Target, bacterial 7,8-dihydroneopterin aldolase: MARRSKSSSDVIRLHNAVFYAYHGVLSDEQTLGGKFEVDVDLHCDLSRGARSDNLRQTVNYERVYESINKLVLGRKYYLIEALAETIADGLLRDFKKISKVVVRVRKPSAPVKGVIDYVEVEIARERK

Starting design, a 64-residue minibinder: NREEIAELAVLFMEQFLLANPDDPGSPEYKKAKKLLKEFEKTGSPEVLEEMIEFAREYHERLNQ

Computed backbone of the complex, before any changes:
């Protein structure tokens, strides 16, 4: 039996949560909206939930998804890093077991003329 | 392109309903639920247009 981790190195990842929203600075972005992709890495100690098989002793990722959805739809932001900041702050506020969150927001149809597939911002925030 | 627009409209309606679980009696919630159900059943272009307008109206209220 492998020795379980006791550190905050444990992580839950939600990958590629897709949202339709109206963030951005351009008129078309604000009137037509766009697709936004979100990843979150939730650093938290998973040992208690893993040992007990008890949802109340872990971070419920369905509730995390619901929280992200509310934050994405709650207002418009000009910059996707502002959206990412709001998501990080909201998750740390509402899920006390999370010690650190990394948020990645992608804008696949970013208005960058040329040859890129998307713009992505990544921020990391720790509980103080 | 049209199929992508329909997928995004459906996604928005699902996002809206999920974000507002505590207000199922509101006219707005009932309208969103009805439109989504009708579009999933019929694929009606007219219903799609209504969903797109619903999303636009929601967006207009943000930051107000």
């Amino acid at each position: 039996m492998a020795r379980r981790s006791k550190s905050s190195s444990d992580v839950i990842r939600l990958h590629n949560a897709v949202f339709y929203a109206y963030h951005g600075v351009l008129s078309d972005e604000q009137t037509l909206g766009g697709k936004f992709e979100v990843d979150v890495d939730l650093h938290c100690d998973l040992s208690r939930g893993a040992r007990s098989d008890n949802l109340r002793q872990t971070v419920n990722y369905e509730r995390v998804y619901e929280s992200i959805n509310k934050l994405v739809l709650g207002r418009k932001y000009y910059l996707i890093e502002a959206l990412a900041e709001t998501i990080a702050d909201g998750l740390l506020r509402d899920f006390k077991k999370i010690s650190k969150v990394v948020v990645r927001v992608r804008k696949p149809s970013a208005p960058v003329k040329g040859v890129i597939d998307y713009v992505e911002v990544e921020i990391a925030r720790e509980r103080k | 392109n049209r199929e992508e627009i329909a997928e995004l409209a459906v996604l928005f309606m699902e996002q809206f309903l999920l974000a507002n679980p505590d207000d199922p009696g509101s006219p707005e919630y009932k309208k969103a639920k009805k439109l989504l159900k009708e579009f999933e059943k019929t694929g009606s272009p007219e219903v799609l247009e209504e969903m797109i307008e619903f999303a636009r109206e929601y967006h207009e209220r943000l930051n107000q």

The site on the target combined strand residues (Val18, Phe19, Tyr20, Lys35), a helix face (Tyr65, Glu66, Asn69, Lys70, Leu73) and loops (Tyr22, Arg75 to Tyr78), with helical Gln30 and Thr31 alongside. The binder met it with helix 1, helix 3 and its C-terminal tail. All structures and binding outcomes here were computed, not measured. Each trial was made from, and compared with, the best design so far, called the parent.

In the starting binder, F12P was predicted to reduce binding. Phe12, in binder helix 1, had rested against target Tyr20 and Leu73, and the proline variant could not be placed reliably. Proline lacks both the aromatic ring and a backbone NH, so it may have disturbed the helix as well as the packing.

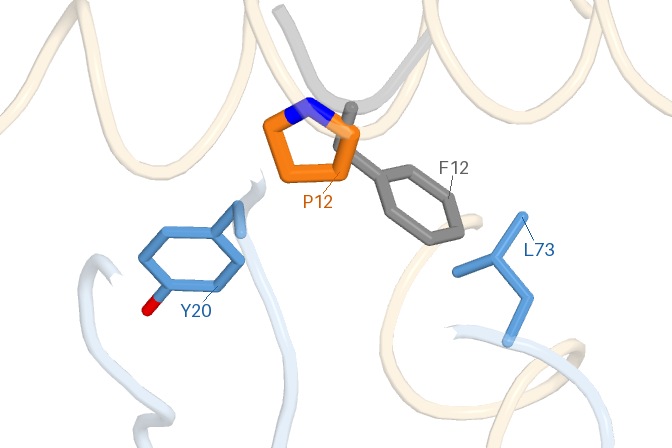
F12P beside target Tyr20 and Leu73, with the old side chain in gray, the new one in orange and target residues in blue. Each close-up shows one of several predicted models, with close polar atoms joined by dashes; a bond that most other predictions lack is treated as absent in the text.

Basically, Y58Q pushed predicted binding downward. Tyr58, in binder helix 3, had lain against target Leu73 and hydrogen-bonded to its backbone. The variant gave no dependable pose, but the shorter glutamine was probably a poor substitute for the ring and its hydroxyl.

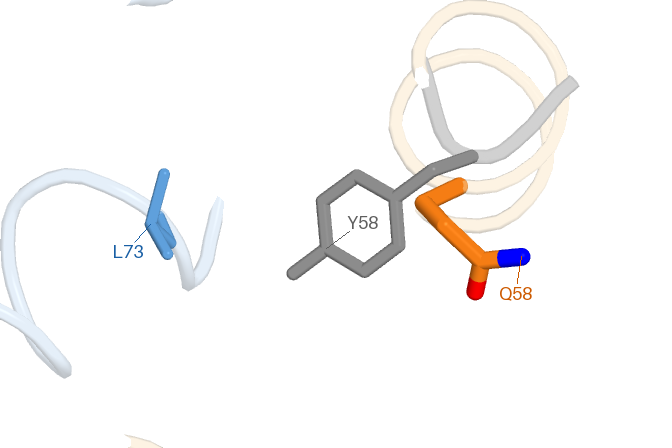
Y58Q beside target Leu73.

The predicted effect of F16D on binding was strongly negative. Phe16, in binder helix 1, had only grazed target Leu73, and the variant's placement was uncertain, so contacts did not explain the loss. The ring may have supported the binder's own fold in a way that a small, charged aspartate could not.

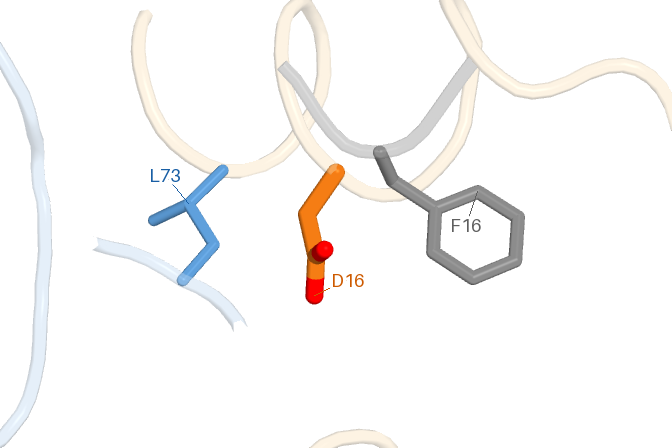
F16D near target Leu73.

Q64W appeared beneficial to binding in the prediction, and this variant became the parent. At the binder's C-terminus, Gln64 had made no lasting contact. Trp64 packed against target Gln30, Lys76, Tyr77 and Tyr78, and its backbone hydrogen-bonded to target Arg75. The broad indole seemed to suit this partly aromatic patch, outweighing a lost contact between binder Ala19 and target Lys70.

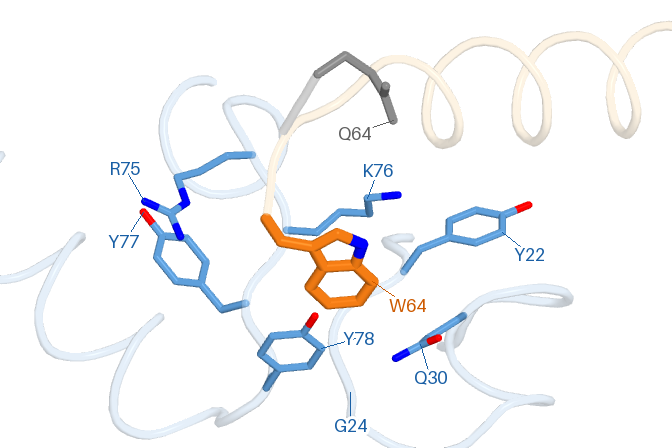
Q64W near target Gln30 and Arg75 to Tyr78, with the old binder laid onto the new pose.

For A55V, the computed call was binding about level with the parent, which was kept. Ala55, in binder helix 3, had just brushed target Tyr20 and Tyr22. Valine packed against these rings, but the added contact brought no evident benefit.

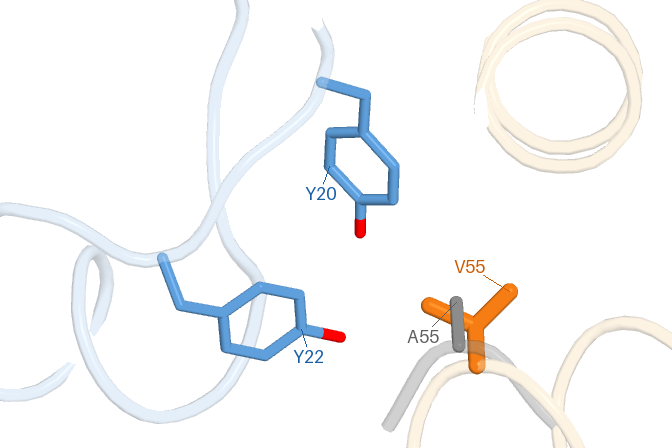
A55V beside target Tyr20 and Tyr22.

Computation gave L8N/P21K tighter binding to the target, and both replacements were carried forward. In binder helix 1, Leu8 had touched target Tyr20 and Lys35; Asn8 stayed against the tyrosine and hydrogen-bonded to the lysine. In the following binder loop, Pro21 had lacked a steady partner, whereas Lys21 formed a salt bridge with target Glu66. Binder Phe12 lost contact with target Tyr20. Either new polar pairing could have helped, and the trial did not separate them.

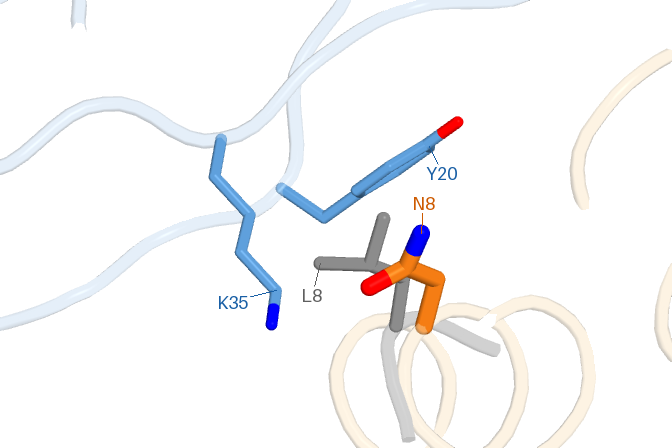
L8N beside target Tyr20 and Lys35.

In this binder, A55M was predicted to boost binding, and it joined the parent. Binder Ala55 had only skimmed target Tyr22, while Met55 settled against target Tyr20; binder Asn8 lost its hydrogen bond to target Lys35. Valine had also reached that tyrosine without a gain, in an earlier parent, so methionine's length and flexibility may have allowed a better fit.

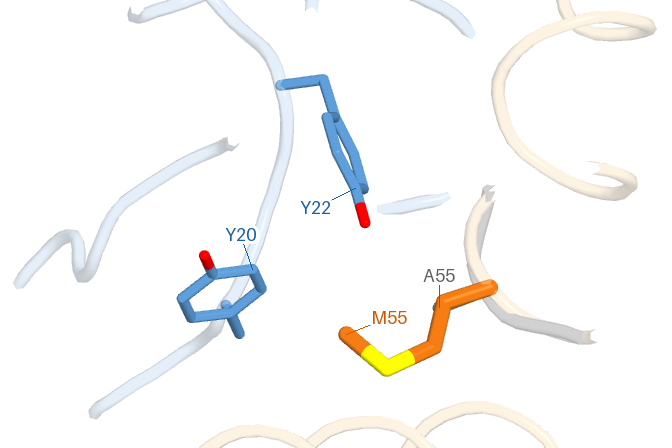
A55M beside target Tyr20 and Tyr22.

L11K pushed modelled binding sharply downward. Leu11, in binder helix 1, had covered target Val18, Phe19 and Tyr20. Lysine exchanged that packing for a hydrogen bond to the backbone of target Val18, apparently poor compensation for bringing a charge onto a hydrophobic stretch of strand.

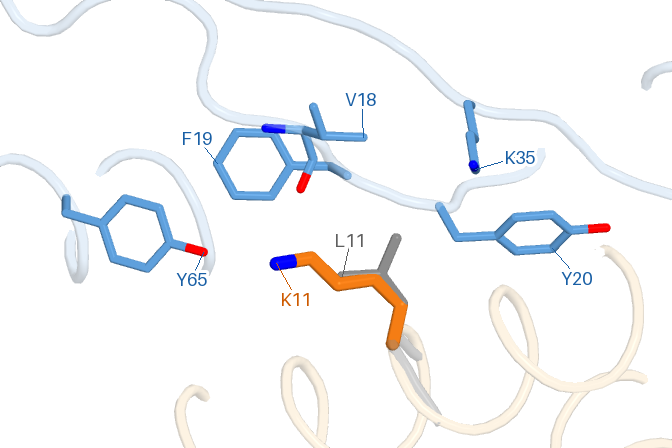
L11K among target Val18, Phe19, Tyr20, Lys35 and Tyr65.

The computed effect of Q15V on binding was strongly negative. Gln15, in binder helix 1, had hydrogen-bonded to the backbone of target Tyr20 and, through its own backbone, to target Asn69. Valine kept the packing against target Phe19, Asn69 and Leu73 but lost those bonds, and binder Leu18 came away from target Glu66 and Asn69. New contacts from binder Leu11, Phe12 and Ala19 did not compensate, suggesting that hydrogen bonding mattered here.

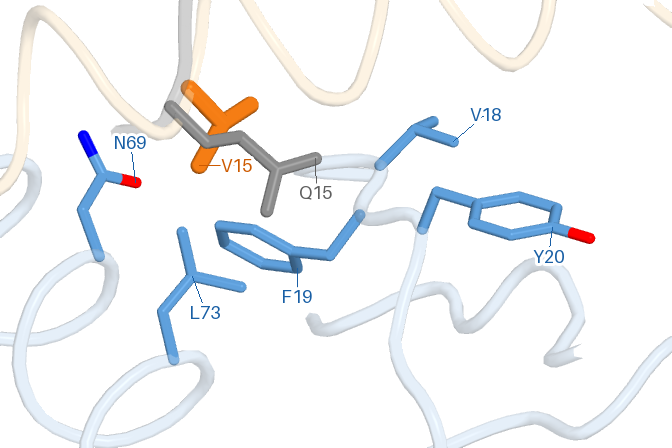
Q15V among target Phe19, Tyr20, Asn69 and Leu73.

H59P/W64Q appeared highly detrimental to predicted binding. His59, in binder helix 3, had contacted target Tyr22 and Thr31 and hydrogen-bonded through its backbone to target Lys76, while binder Trp64 had lain along the target loop. No reliable pose emerged. Proline may have distorted the helix, and glutamine reversed an earlier gain, but their shares of the loss were unresolved.

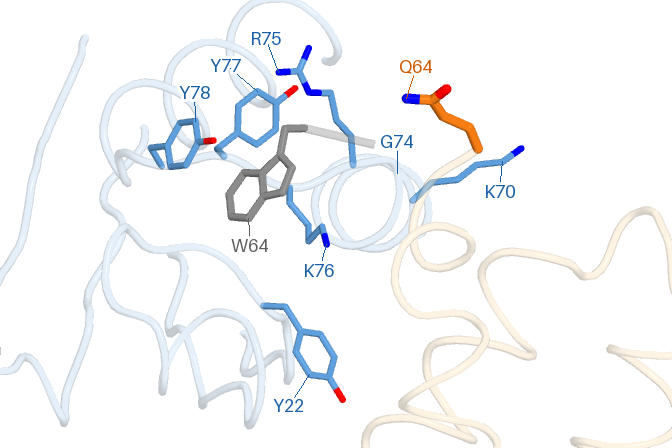
W64Q near target Arg75 to Tyr78, with the variant laid onto the parent's pose.

For A19W/K21R, the computed call was binding much weaker than the parent's. Ala19, in binder helix 1, had sat against target Lys70, and binder Lys21 had paired with target Glu66. The variant could not be positioned with confidence. Arginine preserved the charge, which made crowding by tryptophan a plausible cause, though neither replacement was tried alone.

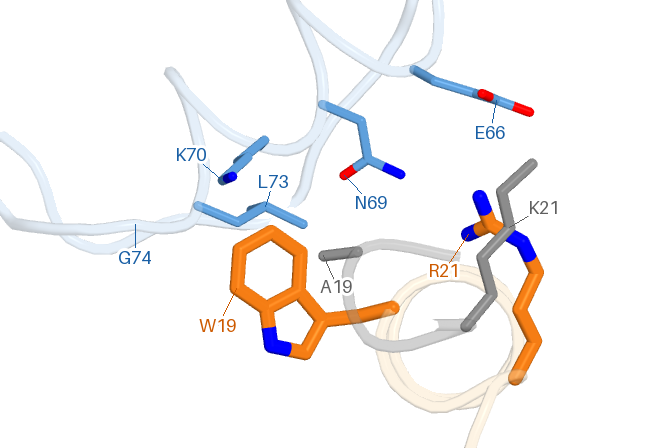
A19W/K21R near target Glu66, Asn69, Lys70 and Leu73.

Computation gave A19T/W64I far weaker binding to the target. Binder Thr19 kept alanine's contact with target Lys70 and added a hydrogen bond to target Asn69. Binder Ile64 still touched target Lys76 and Tyr78, but lost tryptophan's contacts with target Gln30 and Tyr77 and the backbone bond to target Arg75. The tail's smaller footprint was a likely contributor, although a cost from threonine could not be excluded.

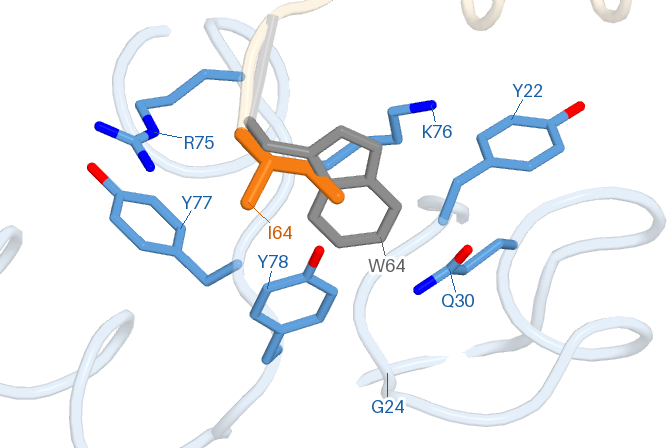
W64I near target Gln30 and Arg75 to Tyr78.

In this binder, F16R was predicted to reduce binding. Like phenylalanine, arginine hardly reached target Leu73, but binder Leu11 lost its packing with target Tyr20, as did binder Gln15 with target Asn69. Both charges had now fared poorly at binder position 16, consistent with the ring helping to hold helix 1 in place.

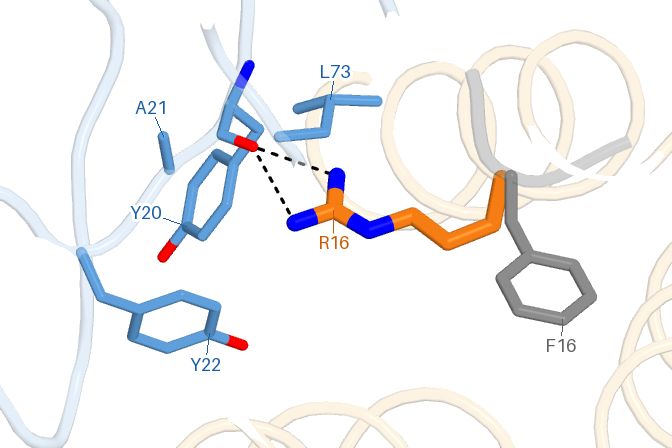
F16R near target Tyr20, Ala21, Tyr22 and Leu73.

Basically, H59A pushed predicted binding upward, giving a new parent. Binder Ala59 gave up histidine's contact with target Thr31 but kept the packing with target Tyr22 and the backbone bond to target Lys76. Target Tyr22 also gained packing from binder Phe12 and Leu62 and a hydrogen bond with the backbone of binder Met55, while binder Trp64 lost its backbone bond to target Arg75. The smaller, helix-friendly side chain probably let the binder close around the tyrosine.

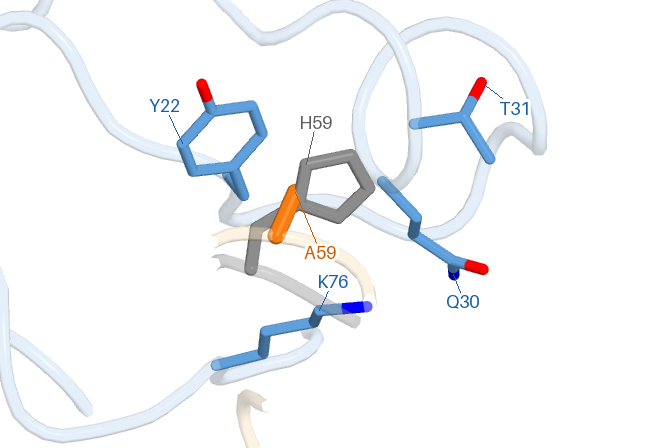
H59A among target Tyr22, Gln30, Thr31 and Lys76.

The modelled effect of L11Y/F12M on binding was strongly negative. Binder Leu11 had lain across target Val18 to Tyr20, and binder Phe12 against target Tyr22 and Leu73. Without a trustworthy pose, the cause stayed open: tyrosine may have been too bulky for the strand, or methionine may have filled the ring's space poorly.

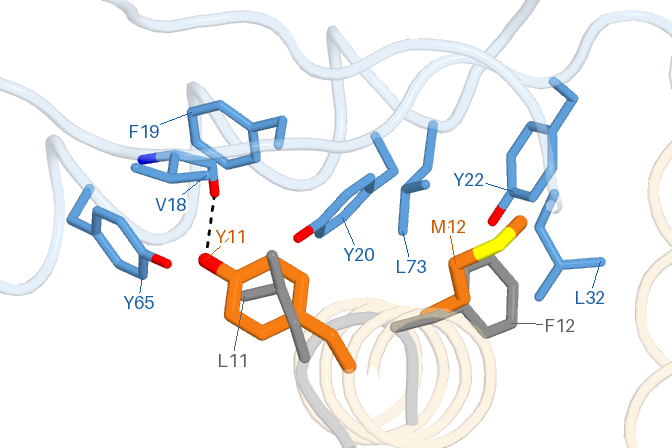
L11Y/F12M near target Val18, Phe19, Tyr20, Tyr22 and Leu73.

N8V/L11F appeared detrimental to binding in the prediction. Binder Val8 still touched target Tyr20, and binder Phe11 kept leucine's strand partners. However, binder Phe12 lost contact with target Tyr22 and Leu73, and binder Met55 lost its backbone bond to that tyrosine. New packing from binder Ala19, Tyr58 and Leu62 did not make up the difference, so the pair may have shifted the binder into a poorer fit.

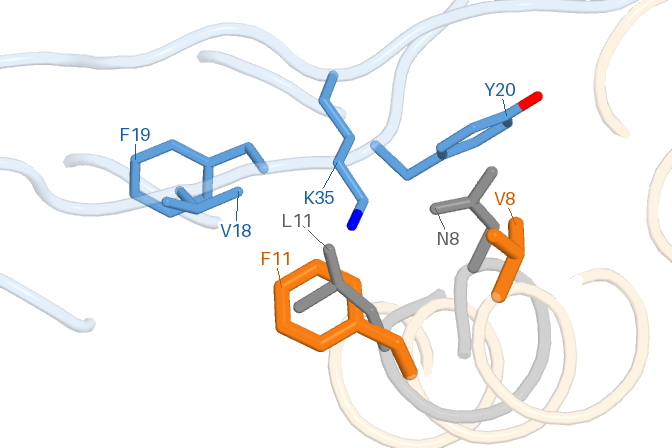
N8V/L11F beside target Val18, Phe19, Tyr20 and Lys35.

For Q15S, the computed call was roughly unchanged binding, and the parent was retained. Binder Ser15 lost glutamine's reach to target Phe19 and Tyr20, but still touched target Leu73, kept the backbone bond to target Asn69 and added a side-chain bond to it. Binder Phe12 left target Leu73, and binder Met55 lost its bond to target Tyr22. Set beside valine, serine suggested that a smaller residue was tolerated if it could still hydrogen-bond.

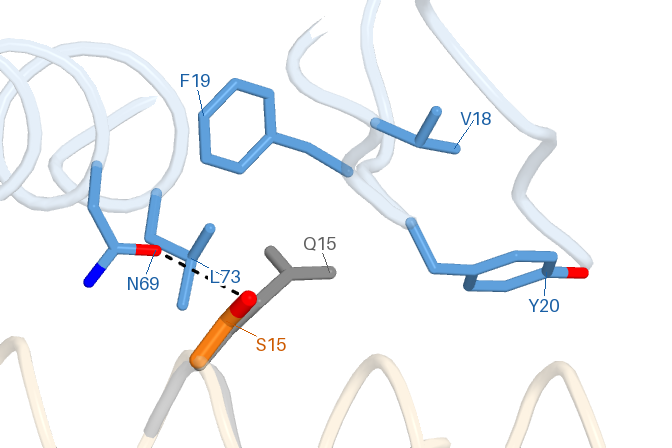
Q15S among target Phe19, Tyr20, Asn69 and Leu73.

The best design overall carried L8N/P21K/A55M/H59A/Q64W, had a confidently modelled interface and was predicted to bind far better than the start: NREEIAENAVLFMEQFLLANKDDPGSPEYKKAKKLLKEFEKTGSPEVLEEMIEFMREYAERLNW

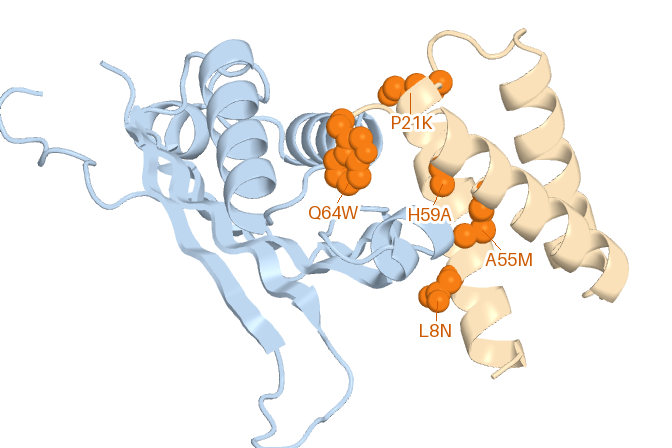
The final complex, with the target in pale blue, the binder in pale orange and side chains that differ from the start as orange spheres.

The predictions favored a binder whose first helix offered Leu11 to the target's hydrophobic strand, Phe12 to target Tyr22 and Leu73, and a hydrogen-bonding glutamine or serine at position 15 near target Asn69. Binder Leu18 and Ala19 lay along the target helix, while binder Lys21 and Asp22 complemented target Glu66 and Lys70. Binder Asn8 and Lys21 were favored as a pair.

Toward the binder's C-terminus, they favored a flexible Met55 against target Tyr20, Tyr58 bonding to the backbone of target Leu73, a small Ala59 beside target Tyr22, and a large aromatic Trp64 against target Lys76 to Tyr78. They disfavored, on the binder, proline at position 12, lysine at 11, either charge at 16, valine at 15 and glutamine at 58, along with combinations that put an aromatic ring at 11 or 19 or removed the terminal tryptophan.